Researcher: The target is the type III secretion system chaperone YscW, from the Vibrio harveyi group.

Target sequence: MLYGWVAFDEYIAPVSTSVDIDVCQVTTERCITVAKQTYQGVQLPVQYSFVIAPIQAGKGEMKIRAVLRSQGEIRASKEEGYIFTQGRVHKDLKLEAYNNN

Starting binder: GLNMRNYVKTEYYVKDEAAAETIVKFYKSILPKDFDYKYDPDKKVVTFILSREDENKFVKAAQQ

A model of the two together, with the target as the first chain:
Amino acid sequence: MLYGWVAFDEYIAPVSTSVDIDVCQVTTERCITVAKQTYQGVQLPVQYSFVIAPIQAGKGEMKIRAVLRSQGEIRASKEEGYIFTQGRVHKDLKLEAYNNN
Amino acid sequence: GLNMRNYVKTEYYVKDEAAAETIVKFYKSILPKDFDYKYDPDKKVVTFILSREDENKFVKAAQQ
């Protein structure tokens, strides 16, 4: 199980939000998507979870990425690596503002 | 179209239907009622569409 919170320090009105979370297995050439999750119309923070099987983890090097959009525009994101285990992996993602400023 | 505001969509890319069924069995062991899921054998993706309430129950079980 991979689980945690996706959080952002700024208030974004939930009516037009989406949070997309994806998990991929790192290989030499690319990161192979193994799971995706989408929340729509949510107020942050949100809790997420994934069931990741050992066969999906390859050699065990993984990445998780979360993207917050408002009105279709990317507002914040975070990407972090983690190592697969068959137990519980807790990963909180504190989103960083996508800088258009 | 379907209003997804109160739902969470989760997709797992799996090697075969047996792997998809393993994940489905895990969800059934945690969630007390029927929930929306579908396996696509051509894309090898199992998709879950849960209410936010049911997703929260699933997340809480993961922490225990």

Modeller: All the structures here are computed, as is every verdict on whether binding rises, falls or holds; none is measured.

Researcher: What happens with Y13V, R52L and E55Q in the binder?

Modeller: Predicted binding is about the same, so the starting design remains the reference. In the binder's first strand, Val13 gives up tyrosine's packing on target Thr33 and Lys36 but keeps the backbone hydrogen bond to Val34. In its second helix, Gln55 trades hydrogen bonds with target Gln37 and Ser49 for one with Tyr39, which the new Leu52 also touches. Gains and losses may cancel.

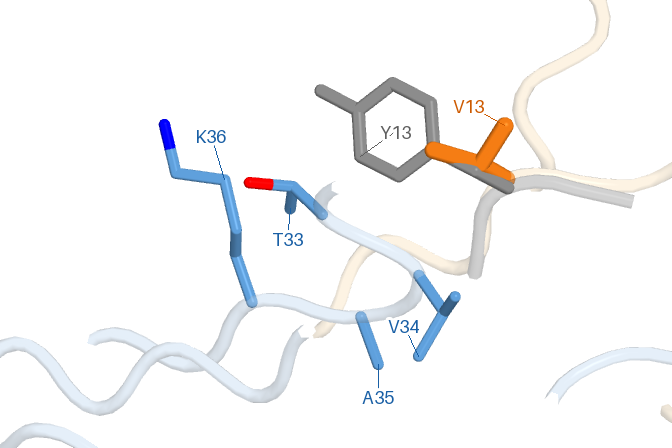
Y13V beside target Thr33, Val34, Ala35 and Lys36, with the old side chain gray, the new one orange and the target's residues blue. Here and below, any dashes link polar atoms that lie close in one sampled model; a bond that most other predictions lack is treated as absent in the text.

Researcher: How about V8Y, Q63E and Q64E?

Modeller: This mutant is predicted to bind far worse. On the first strand, Tyr8 keeps valine's contact with target Tyr39 but loses Gln37. The two glutamates at the binder's end preserve the old contacts, yet binder Phe58 comes away from target Ser49 and Val51. The bulky ring or the added charge may shift the helix.

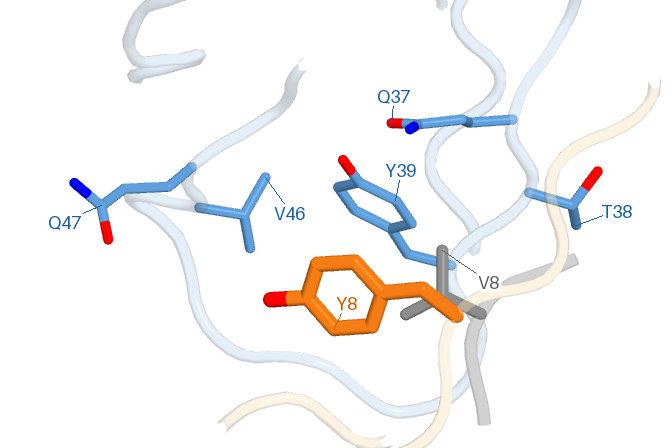
V8Y with target Gln37, Thr38 and Tyr39.

Researcher: And E11D, Y12I and E55A?

Modeller: They are expected to hurt. Binder Tyr12 lies against target Ala35, Phe50 and Val51 and hydrogen-bonds to the Val51 backbone, whereas the shorter isoleucine hardly reaches the target. Ala55 cannot make glutamate's hydrogen bonds, although Asp11 maintains the backbone pairing with target Lys36. Either loss could be responsible.

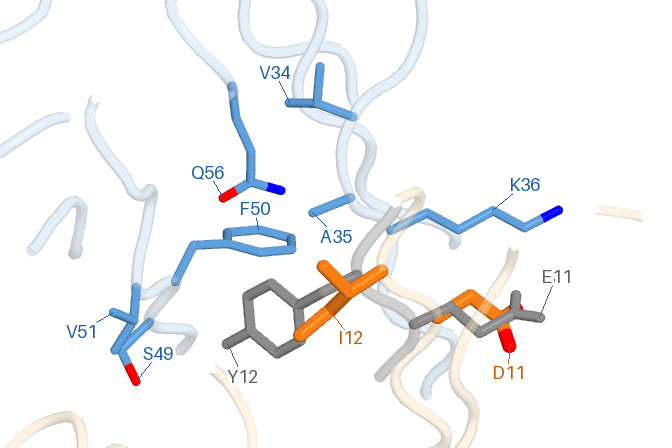
Y12I and E11D near target Ala35, Lys36, Phe50 and Val51.

Researcher: What do Y12F, Y13I, K15F and V59T do?

Modeller: They are predicted to weaken binding greatly. Lacking the hydroxyl, binder Phe12 loses the bond to target Val51 and rests only on Ala35. Ile13 sheds target Thr33 and Lys36, and Phe15, in a loop, loses lysine's contact with target Ile55. In the second helix, Thr59 gains a hydrogen bond to target Ser49 but leaves Tyr48. The lost packing probably outweighs the new bonds.

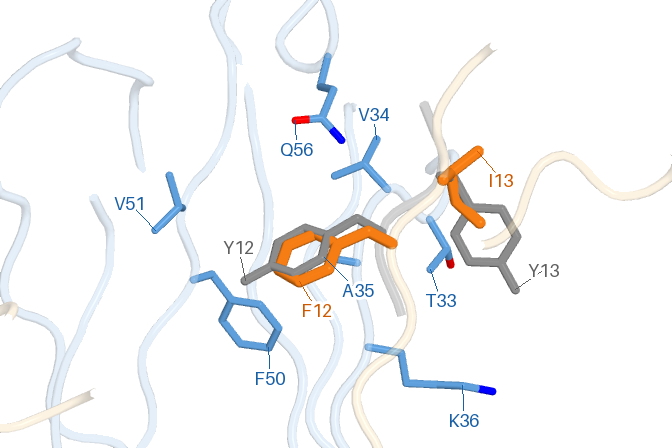
Y13I and Y12F with target Thr33, Val34, Ala35, Lys36 and Val51.

Researcher: What of M4Y, K9Y, K15W and A62M?

Modeller: That gives a much poorer predicted binder, and the contacts don't explain why. Binder Tyr4 still only grazes target Gln40, Tyr9 keeps the backbone bond to Thr38, and Trp15 stays on Ile55. Met62, near the end of the second helix, even adds target Tyr3 to alanine's contact with Met1.

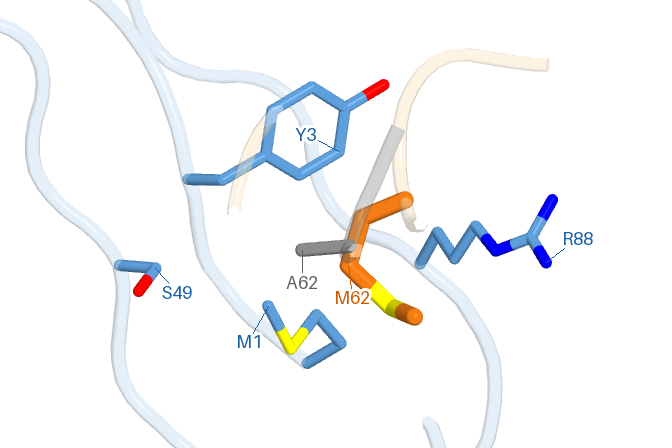
A62M among target Met1, Tyr3, Ser49 and Arg88.

Researcher: Suppose the substitutions are V8T, Y12E and Y27H.

Modeller: Predicted binding is essentially unchanged, and the reference stays. Binder Glu12 leaves target Phe50 and Val51 but hydrogen-bonds to Gln56. Thr8 keeps target Gln37 while losing Tyr39, and His27, in the first helix, still covers Val51. Several hydrogen bonds disappear, perhaps offset by a new salt bridge from binder Glu11 to target Lys36. Tyr12 therefore seems replaceable in some settings.

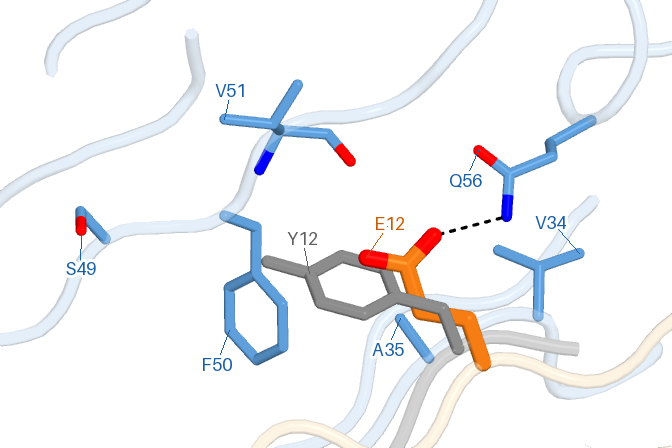
Y12E with target Ala35, Phe50, Val51 and Gln56.

Researcher: How does the mutant with K9D, K15A, V59T and Q63D fare?

Modeller: It is predicted to bind much worse. Binder Asp9 retains its backbone bond, but Ala15 no longer reaches target Ile55. Thr59 holds only Gln47 of the target's Gln47, Tyr48 and Ser49 stretch, and the short Asp63 scarcely meets target Tyr3. Smaller or more polar side chains seem to loosen the fit at several points.

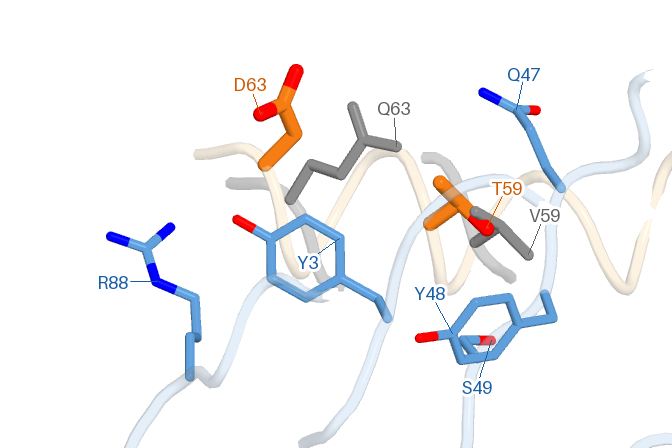
V59T and Q63D beside target Tyr3, Gln47, Tyr48 and Ser49.

Researcher: What about E11G, Y12M, F26H and V59F?

Modeller: These are expected to hurt badly. The binder has no reliably predicted placement, so its new contacts are unknown. Glycine may destabilize the strand that pairs with target Lys36, and methionine lacks tyrosine's hydroxyl. Histidine puts polarity where binder Phe26 meets target Met1 and Val51, while Phe59 may be too large.

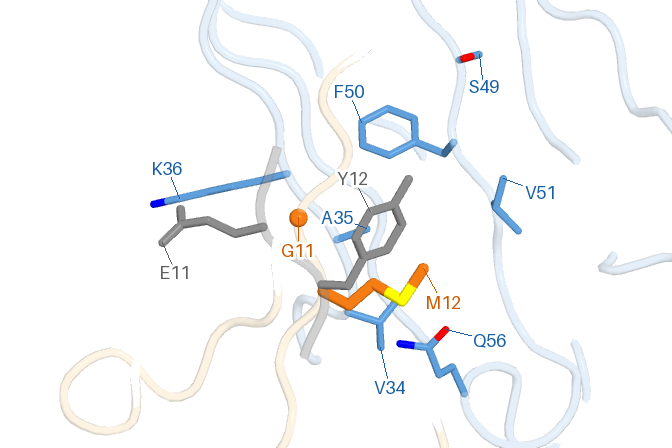
Y12M and E11G with target Ala35, Lys36, Phe50 and Val51.

Researcher: And K9D, E11Q and Q63N?

Modeller: This is a poorer predicted binder, although the contacts give no clear reason. Binder positions 9 and 11 keep their backbone bonds to target Thr38 and Lys36, and Asn63 adds a hydrogen bond to Tyr3 while still packing on it. Aspartate's low preference for strands might contribute.

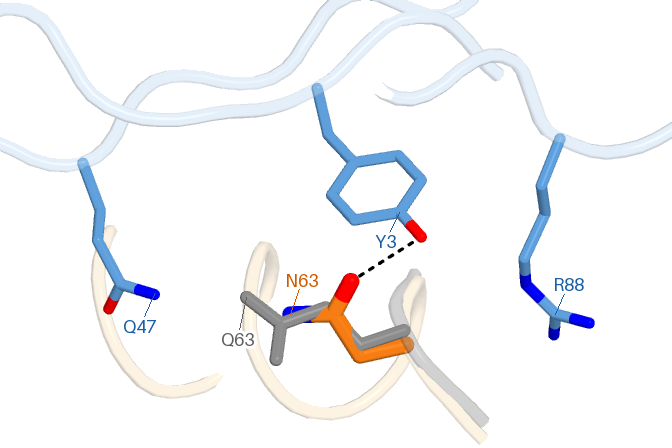
Q63N near target Tyr3, Gln47 and Arg88.

Researcher: What comes of K9L, F26V, K38S and E55Q?

Modeller: They are predicted to strengthen binding, and this mutant becomes the reference. Binder Gln55 again lies against target Tyr39 and hydrogen-bonds to it; a neutral amide may suit that ring better than a charge. Leu9 preserves the backbone bond to target Thr38, Val26 keeps Val51 but releases Met1, and binder position 38 remains off the interface. E55Q also appeared in a mutant with no net change, so it cannot take sole credit.

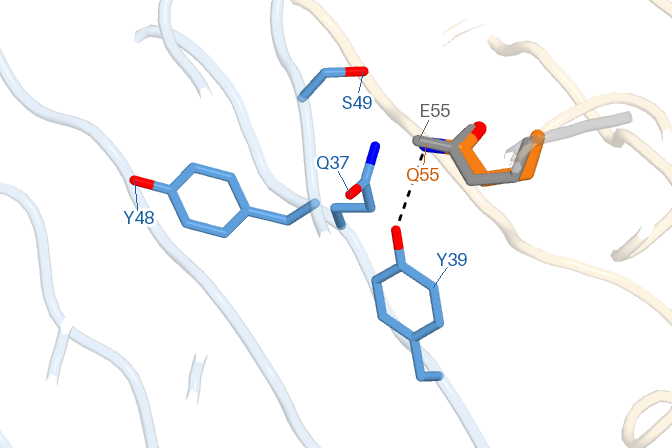
E55Q with target Gln37, Tyr39, Tyr48 and Ser49.

Researcher: On that reference, what do E11L, Y27Q and Q63R do?

Modeller: Binding is predicted to weaken sharply, with no dependable placement on the target. The substitutions remove a negative charge near target Lys36, take an aromatic ring off Val51 and bring a long, positive side chain toward Tyr3. Any of them could matter.

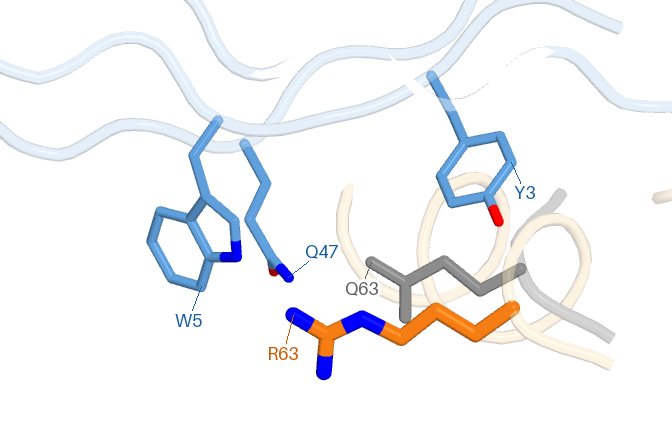
Q63R with target Tyr3, Trp5 and Gln47.

Researcher: How about F48V, N56Q and F58M?

Modeller: The result is a better predicted binder, and all three carry forward into the new reference. In the second helix, Gln56 is one carbon longer than asparagine and reaches a hydrogen bond with target Gln47. Met58 only brushes target Met1, Ser49 and Val51, where phenylalanine packed, and binder position 48 has no steady target contact before or after. Meanwhile, binder Ile30 meets target Met1 and binder Gln55 bonds to Ser49. Less bulk may let the helices settle differently.

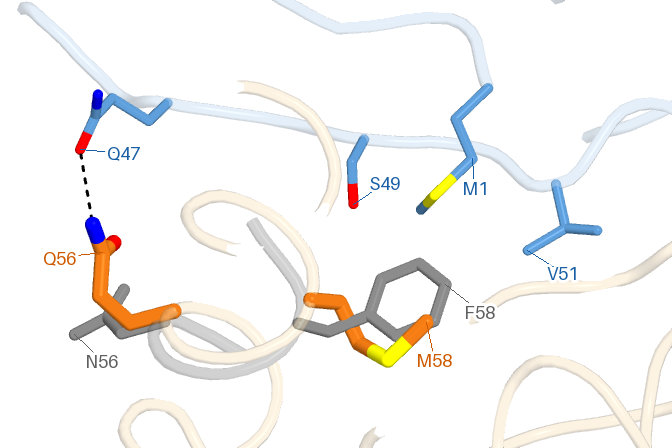
F58M and N56Q near target Met1, Gln47, Ser49 and Val51.

Researcher: What happens with K15E, V26A and M58A?

Modeller: They are expected to hurt. Binder Glu15 loses lysine's faint contact with target Ile55. Ala26 still touches target Val51, but Ala58 no longer does, and neither does binder Ile23. The bond from binder Gln55 to target Ser49 also goes. Two alanines may leave this hydrophobic patch, or the binder's core, underfilled.

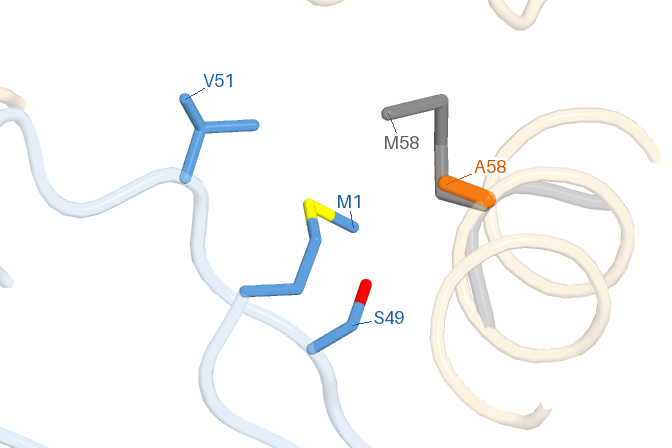
M58A with target Met1, Ser49 and Val51.

Researcher: And E11D, Y12F, Y27R and A62L?

Modeller: This mutant is predicted to bind far worse, and its position on the target is too uncertain to read contacts. Binder Phe12 has no hydroxyl for the target Val51 backbone, and Arg27 brings charge toward that hydrophobic residue. Asp11 shortens the side chain near target Lys36, while Leu62 adds bulk by Met1 and Tyr3. Each is a plausible cost.

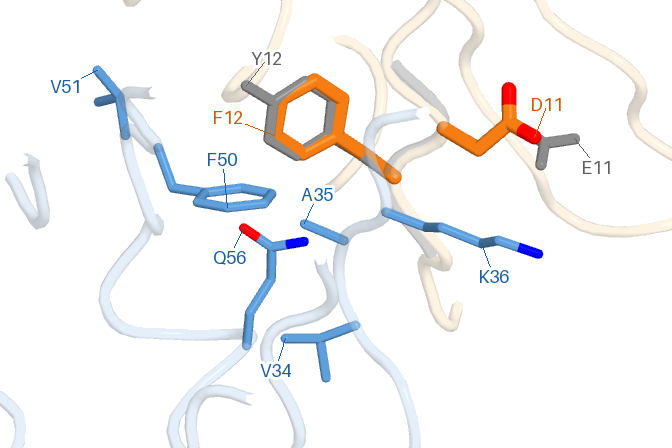
Y12F and E11D beside target Ala35, Lys36, Phe50 and Val51.

Researcher: What about Y12F, K15N, Q55I and A62Y?

Modeller: Together they are expected to hurt a great deal. Binder Ile55 packs on target Tyr39 and Tyr48 but cannot make glutamine's hydrogen bonds. Phe12 loses target Val51, Asn15 has no steady contact, and Tyr62 trades target Tyr3 for packing on Arg88. Binder Ile23, Ile30 and Gln56 lose contacts too. A new salt bridge from binder Glu11 to target Lys36 apparently cannot compensate.

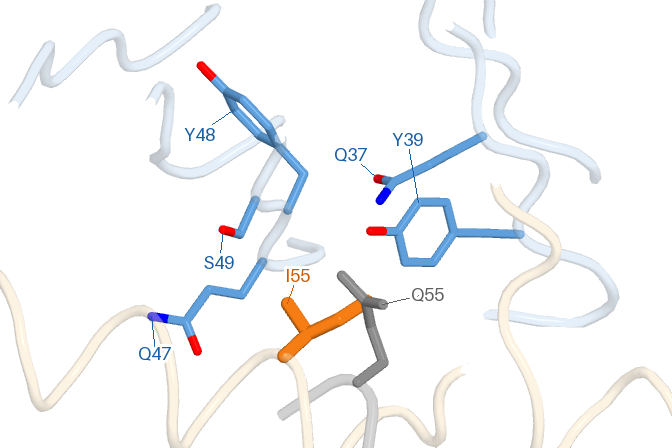
Q55I among target Tyr39, Gln47, Tyr48 and Ser49.

Researcher: What is the effect of Y12I, A61L and Q63R?

Modeller: They make a far poorer predicted binder. Binder Ile12 hardly reaches the target, giving up tyrosine's hold on Ala35 and Val51. Leu61 only skims target Arg88, as alanine did, and Arg63 stays on Tyr3. Binder Thr10, Ile23 and Ile30 come away from target Phe50, Val51 and Met1 respectively, which suggests a wider loosening.

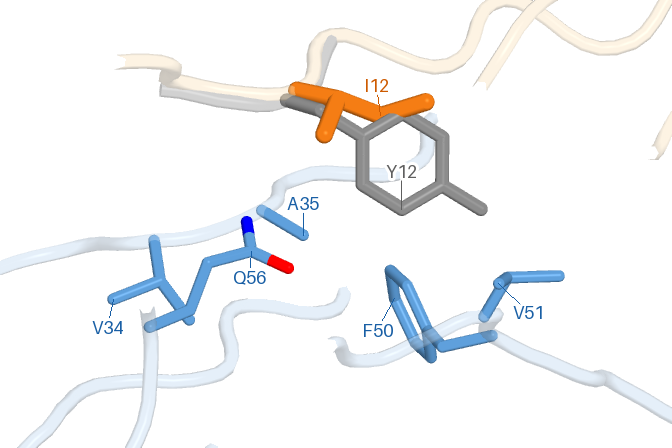
Y12I with target Val34, Ala35, Phe50 and Val51.

Researcher: Which design comes out best overall?

Modeller: The one carrying K9L, F26V, K38S, F48V, E55Q, N56Q and F58M. It is predicted to bind far better than the starting design, with a confidently modelled interface.

Final binder: GLNMRNYVLTEYYVKDEAAAETIVKVYKSILPKDFDYSYDPDKKVVTVILSREDQQKMVKAAQQ

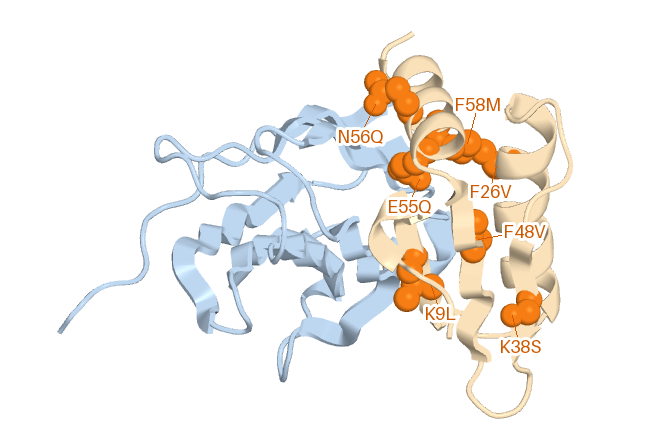
The whole final complex, with the target pale blue, the binder pale orange and side chains that differ from the start as orange spheres.

Researcher: What does this target want from a binder?

Modeller: The predictions favor a strand whose residues 9, 11 and 13 pair by backbone with target Thr38, Lys36 and Val34. Along it, binder Val8 covers target Gln37 and Tyr39, Thr10 meets Gln37 and Phe50, and Tyr12 supplies a ring and a hydroxyl for Val51. Glutamate is the only tolerated alternative seen at 12.

They also favor hydrophobic cover for target Val51 and Met1 from binder Ile23, Val26, Tyr27 and Ile30, with medium-sized side chains at 26 and 58. On the second helix, glutamines at 55 and 56 hydrogen-bond to target Tyr39, Ser49 and Gln47. Binder Val59 fits against target Gln47 and Tyr48, a small Ala62 against Met1 and Tyr3, and Gln63 against Tyr3, while the nearby backbone bonds to Arg88.

The predictions argue against bulk at binder position 62, purely hydrophobic replacements at 12 or 55, alanines at 26 and 58 together, and changes to Glu11, Lys15, Val59 or Gln63. Every mutant combines substitutions, so these preferences are inferred from patterns, and none is established for a single residue.